User: What surface does this antibody Fv cover on its target, an integrase zinc-binding domain-containing protein from Paragonimus skrjabini miyazakii?

Target: MEKLEEQIRNGWPDNARQVSEIIRPYFKVRDELTIDSGLVFRGERLVIPRAARKLTMQEVHRSHLGVGSCTRCAKNTVYWPGMTSHIKGFVSTCTVCKQYKTRQPNELLRNEHHPQMIASM

Starting design: VH: QVQLVQSGAEVKKPGSSVKVSCKASGGTFRNGAISWVRQAPGQGLEWMGGIILIRGTANYAQKFQGRVTITADESTSTAYMELSSLRSEDTAVYYCARPRGLQPTGTIDVWGQGTTVTVSS VL: QSVLTQPPSVSEAPRQRVTISCSGSSSNIGSDSVNWYQQLPGKAPKLLIYYNNQRHSGVSDRFSGSKSGTSASLAISGLQSEDEADYYCAAYDDSLDAAVFGGGTQLTVL

Expert: It covers a helix and loop from Glu6 to Gly11, a helix and strand from Asp31 to Asp36, and nearby Phe41, Gly43 and Glu44. Structures and outcomes here are all computed, so experiments might tell a different story. Numbering is sequential along each chain. Antibody residues are marked heavy or light, and all others are the target's.

User: The first round is heavy Asn31Ser + heavy Ile54Leu + heavy Leu102Asn. What happens?

Expert: Heavy Asn31 grazes Asp31, heavy Ile54 grazes Asp31 and Thr34, and heavy Leu102, in CDR-H3, lies against Asp31 through Thr34. The variant outperforms the start in silico and becomes the incumbent. Heavy Ser31 stays marginal, heavy Leu54 rests on Glu32 and Thr34, and heavy Asn102 hydrogen-bonds to the backbone of Asp31 and Leu33. An amide probably suits that exposed backbone, though the changes share the credit.

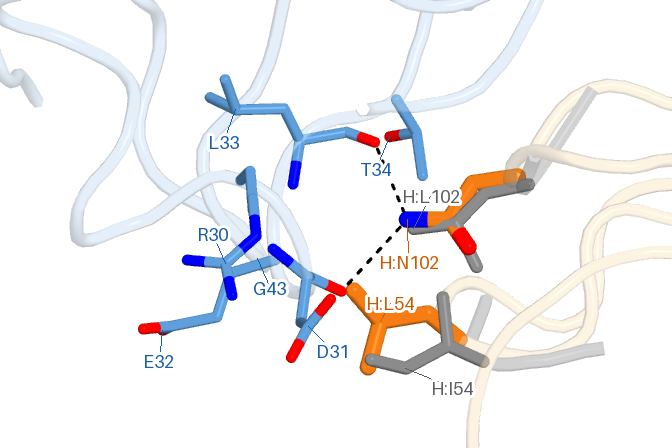
Heavy Leu102Asn and heavy Ile54Leu near Asp31 through Thr34, with old side chains gray, new ones orange and target residues blue. These views use one predicted model apiece and draw its polar contacts as dashes; only those that persist from model to model count as bonds in the text.

User: What about heavy Arg55Gln + heavy Thr107Leu?

Expert: Heavy Arg55, in CDR-H2, forms salt bridges with Asp36 and Glu44, leans on Phe41 and bonds to the Gly43 backbone. Heavy Thr107 hydrogen-bonds to Asn10 and, backbone to backbone, to Arg9. In silico this pair underperforms badly, so the incumbent stays. Heavy Gln55 bonds only to Thr34, and heavy Leu107 meets Asn10 through packing and its backbone. Losing the charge and the hydroxyl could each matter.

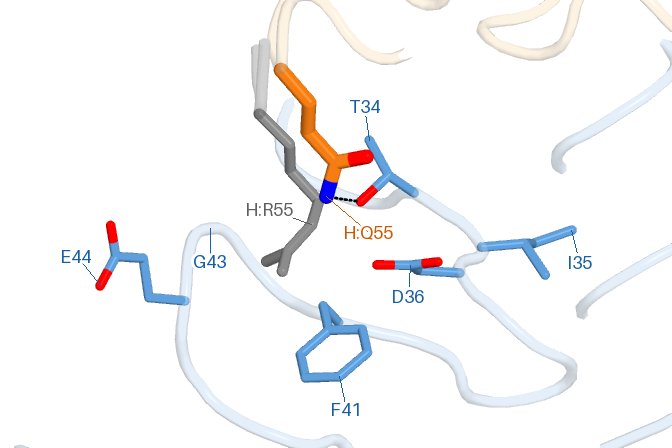
Heavy Arg55Gln beside Asp36, Phe41, Gly43 and Glu44.

User: And heavy Thr57Asn + light Asn52Tyr + light Tyr92Leu?

Expert: Heavy Thr57 brushes Asp36, light Asn52 brushes Glu6, and light Tyr92 lies against Arg9. The combination underperforms by a wide margin in silico and is dropped. It has no reliable predicted placement, so contacts cannot explain the result.

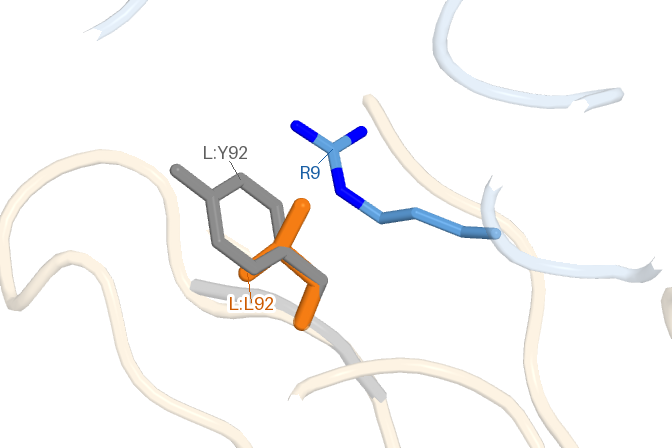
Light Tyr92Leu near Arg9, with the variant overlaid on the incumbent's pose.

User: How does heavy Gly101Asn + light Tyr92Val fare?

Expert: Heavy Gly101 sits at the edge of Ile8 and Gly11, while light Tyr92 covers Arg9. The incumbent holds, as the variant underperforms in silico. Heavy Asn101 bonds to the Ile8 and Arg9 backbone, and light Val92 still meets Arg9. However, the antibody shifts, and heavy Leu54 leaves Glu32 and Thr34. New hydrogen bonds may not repay disturbed contacts elsewhere.

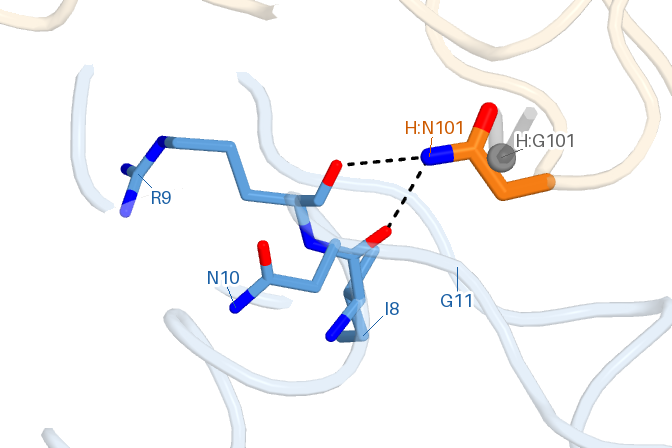
Heavy Gly101Asn alongside Ile8 through Gly11.

User: Next is heavy Ser31Tyr + light Asp94Ser.

Expert: Heavy Ser31, in CDR-H1, hardly reaches Asp31, and light Asp94 has no lasting target contact. This variant outperforms in silico, and both changes carry forward. Heavy Tyr31 settles against Asp31 and Glu32, and heavy Asn102 adds a bond to the Arg30 backbone, although heavy Leu54 loses Thr34. The ring plausibly bridges a gap. Light Ser94 makes no steady contact, but its contribution cannot be excluded.

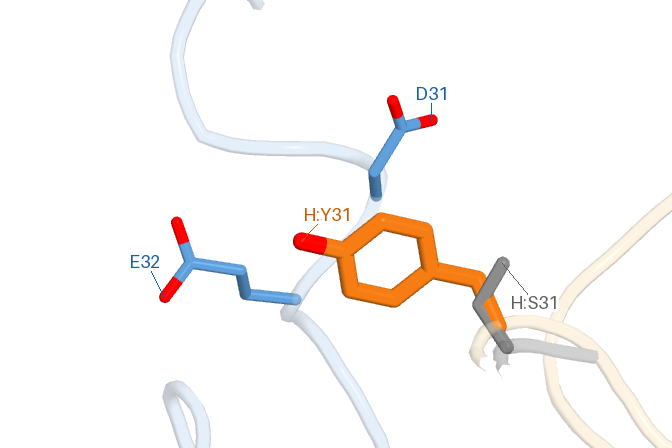
Heavy Ser31Tyr next to Asp31 and Glu32.

User: What comes of heavy Thr57Pro + heavy Asn102Ala?

Expert: Heavy Thr57 skims Asp36, and heavy Asn102 bonds to the backbone of Arg30, Asp31 and Leu33. The result underperforms heavily in silico and is set aside. Heavy Ala102 only grazes Ile8, Leu33 and Thr34, heavy Pro57 has no stable contact, and heavy Gln103 loses its packing on Ile8 and Thr34. The missing amide is a likely cause, though proline may also strain CDR-H2.

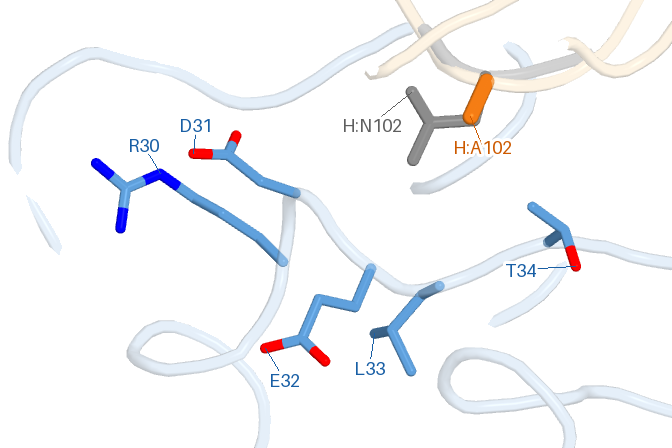
Heavy Asn102Ala beside Arg30 through Thr34.

User: And heavy Ile52Ser + heavy Thr107Glu?

Expert: Heavy Ile52 rests on Thr34, and heavy Thr107 bonds to Arg9 and Asn10. The pair greatly underperforms in silico, leaving the incumbent in place. No dependable bound arrangement emerges, so it is only a guess that lost nonpolar packing or an ill-placed charge is responsible.

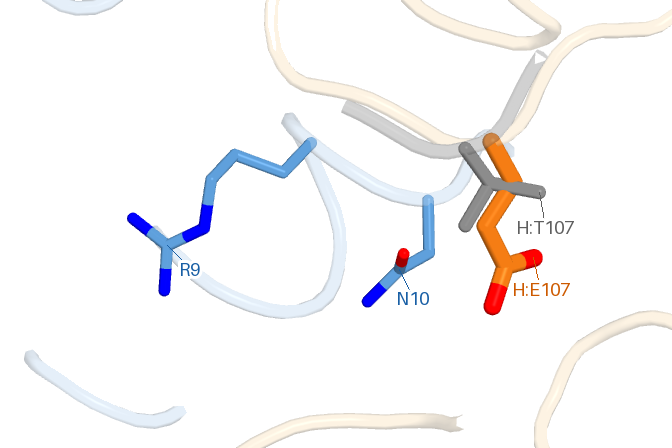
Heavy Thr107Glu near Arg9 and Asn10.

User: What does heavy Thr105Leu do alone?

Expert: Heavy Thr105 just brushes Arg9. The change underperforms in silico and is not kept. Heavy Leu105 gets no better hold on Arg9. Heavy Thr57 gains contact with Asp36, but heavy Arg100 stops packing against Asn10 and heavy Asn102 loses its Arg30 bond. The larger side chain may unsettle CDR-H3.

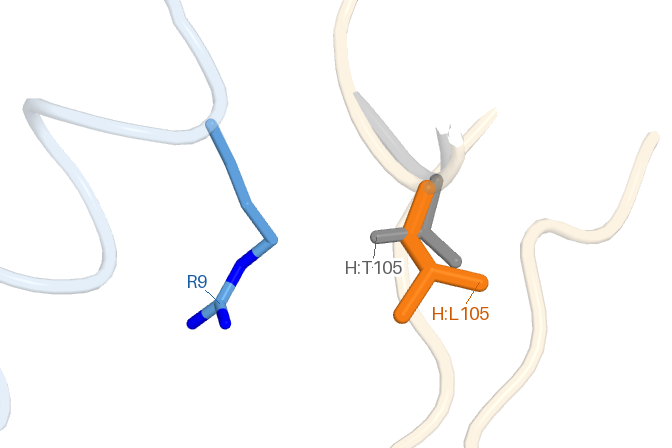
Heavy Thr105Leu near Arg9.

User: How about heavy Tyr31Asn + heavy Leu54Ile + heavy Asn102Pro?

Expert: Heavy Tyr31 covers Asp31 and Glu32, heavy Leu54 meets Glu32, and heavy Asn102 bonds to the neighboring target backbone. Against the incumbent, this set underperforms in silico and is discarded. Heavy Asn31 has no steady contact, heavy Ile54 only skims Thr34, and heavy Pro102 packs against Ile8 and Thr34 but cannot donate hydrogen bonds. The looser hold around Asp31 and Glu32 probably explains it.

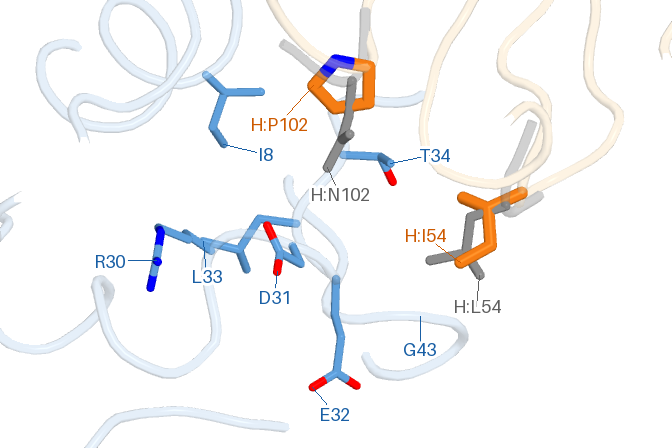
Heavy Asn102Pro and heavy Leu54Ile near Ile8 and Arg30 through Thr34.

User: Then heavy Leu54Phe + heavy Gly101Asp + light Ser33Leu?

Expert: Heavy Leu54 touches Glu32, heavy Gly101 borders Ile8 and Gly11, and light Ser33 hydrogen-bonds to Glu6 and Asn10. In silico the variant underperforms severely, and the incumbent remains. Its position on the target is too uncertain for contacts to say why. Every change adds bulk, so crowding is one possibility.

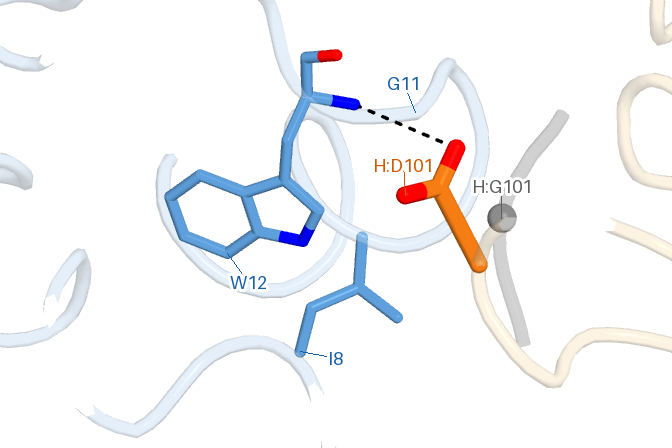
Heavy Gly101Asp near Ile8, Gly11 and Trp12.

User: What about heavy Pro99Gly?

Expert: Heavy Pro99, near the base of CDR-H3, has no persistent target contact. The change outperforms in silico, giving a new incumbent. Heavy Gly99 makes no steady contact either, but neighboring heavy Arg100 now packs against Gly11 and bonds to the Gly11 and Trp12 backbone. Some contacts lapse, including the backbone bond between heavy Thr107 and Arg9. A freer backbone probably lets the arginine settle onto the target's loop.

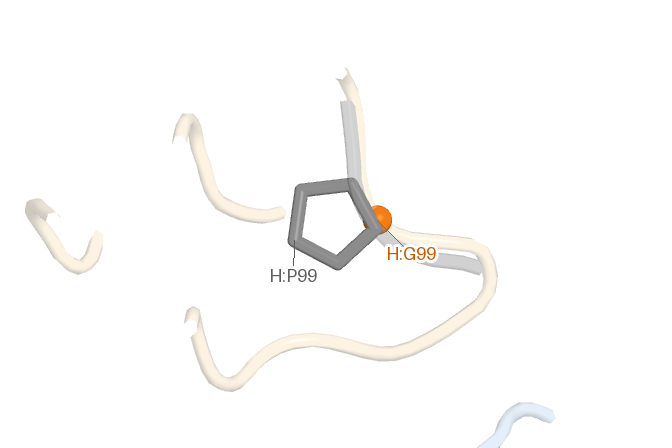
Heavy Pro99Gly, with no target residue near enough to be drawn.

User: And heavy Gly101Pro + heavy Gly106Ala + light Ser33Gly?

Expert: Heavy Gly101 skirts Ile8 through Gly11, heavy Gly106 skirts Arg9 and Asn10, and light Ser33 bonds to Glu6 and Asn10. These changes underperform sharply in silico, and none is kept. Heavy Pro101 and heavy Ala106 press against Arg9, and light Gly33 bonds to Asn10 through its backbone alone. Heavy Arg100 loses its hold on Asn10 and its Gly11 bond, suggesting that the loop needs its glycines to fit.

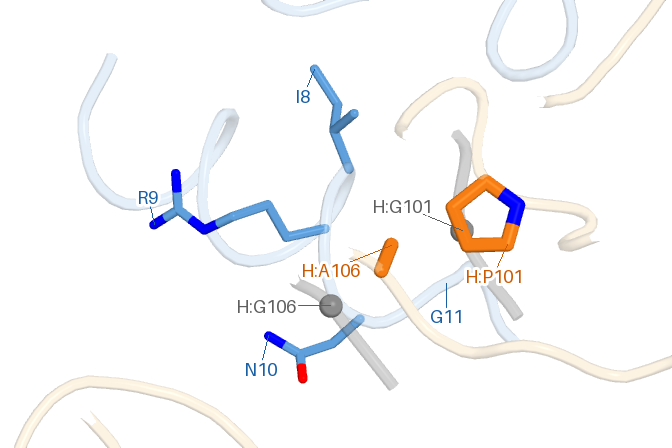
Heavy Gly101Pro and heavy Gly106Ala alongside Ile8 through Gly11.

User: How does heavy Ile52Val + light Ser33Gly compare?

Expert: Heavy Ile52 lies on Thr34, and light Ser33 bonds to Glu6 and Asn10. The pair underperforms in silico, so the incumbent stands. Heavy Val52 still reaches Thr34, though the surrounding packing rearranges, and light Gly33 retains only a backbone bond to Glu6. The lost hydroxyl may matter, but neither change is isolated.

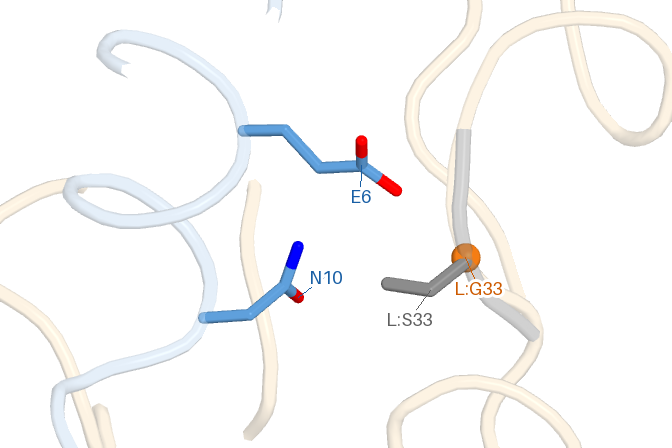
Light Ser33Gly beside Glu6 and Asn10.

User: What happens with heavy Arg55Glu + light Asp32Lys?

Expert: Heavy Arg55 pairs with Asp36 and Glu44. Light Asp32 pairs with Arg9 and bonds to Asn10, but sits near the like-charged Glu6. Reversing these charges underperforms in silico, and the incumbent is retained. Heavy Glu55 bonds only to Thr34, and light Lys32 merely packs against Glu6. The lost salt bridges likely outweigh any relief from repulsion.

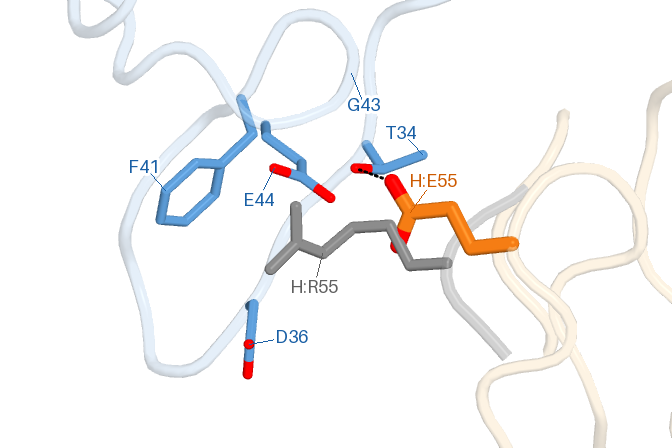
Heavy Arg55Glu among Thr34, Asp36, Phe41, Gly43 and Glu44.

User: Which design is best overall, and what does this target want?

Expert: The best is the round eleven design, carrying heavy Asn31Tyr + heavy Ile54Leu + heavy Pro99Gly + heavy Leu102Asn + light Asp94Ser. It far outperforms the start in silico, with a confidently predicted interface.

Final design: VH: QVQLVQSGAEVKKPGSSVKVSCKASGGTFRYGAISWVRQAPGQGLEWMGGIILLRGTANYAQKFQGRVTITADESTSTAYMELSSLRSEDTAVYYCARGRGNQPTGTIDVWGQGTTVTVSS VL: QSVLTQPPSVSEAPRQRVTISCSGSSSNIGSDSVNWYQQLPGKAPKLLIYYNNQRHSGVSDRFSGSKSGTSASLAISGLQSEDEADYYCAAYDSSLDAAVFGGGTQLTVL

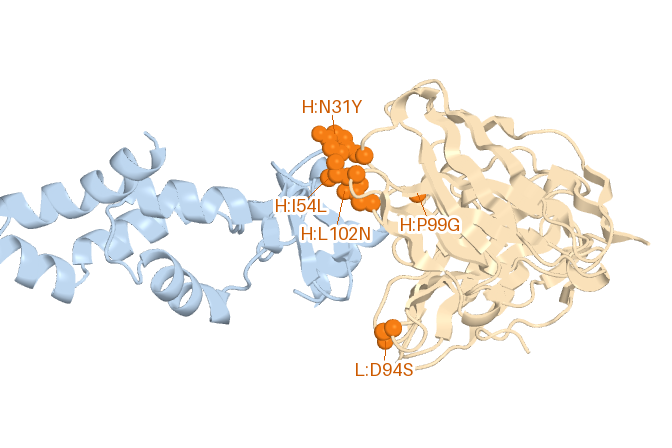
The whole final complex, with the target pale blue, the antibody pale orange and side chains that differ from the start as orange spheres.

The predictions favor matched charges: heavy Arg55 facing Asp36 and Glu44, and light Asp32 facing Arg9. They favor hydrogen-bond donors for the target's exposed backbone, with heavy Asn102 at Arg30, Asp31 and Leu33, and heavy Arg100 at Asn10 through Trp12. Small hydroxyl side chains at heavy 107 and light 33 suit Asn10. Packing comes from heavy Tyr31 on Asp31, heavy Leu54 on Glu32, heavy Ile52 on Thr34 and light Tyr92 on Arg9. Heavy Gln103 and light Tyr51 also carry the interface but are never varied.

Glycine is favored at heavy 99 and, less certainly, at heavy 101 and 106. The predictions argue against stiffening CDR-H3, leucine at heavy 105, removing those charges and stripping those donors. Only the preferences at heavy 99 and 105 rest on single changes, and the others are inferred from combinations.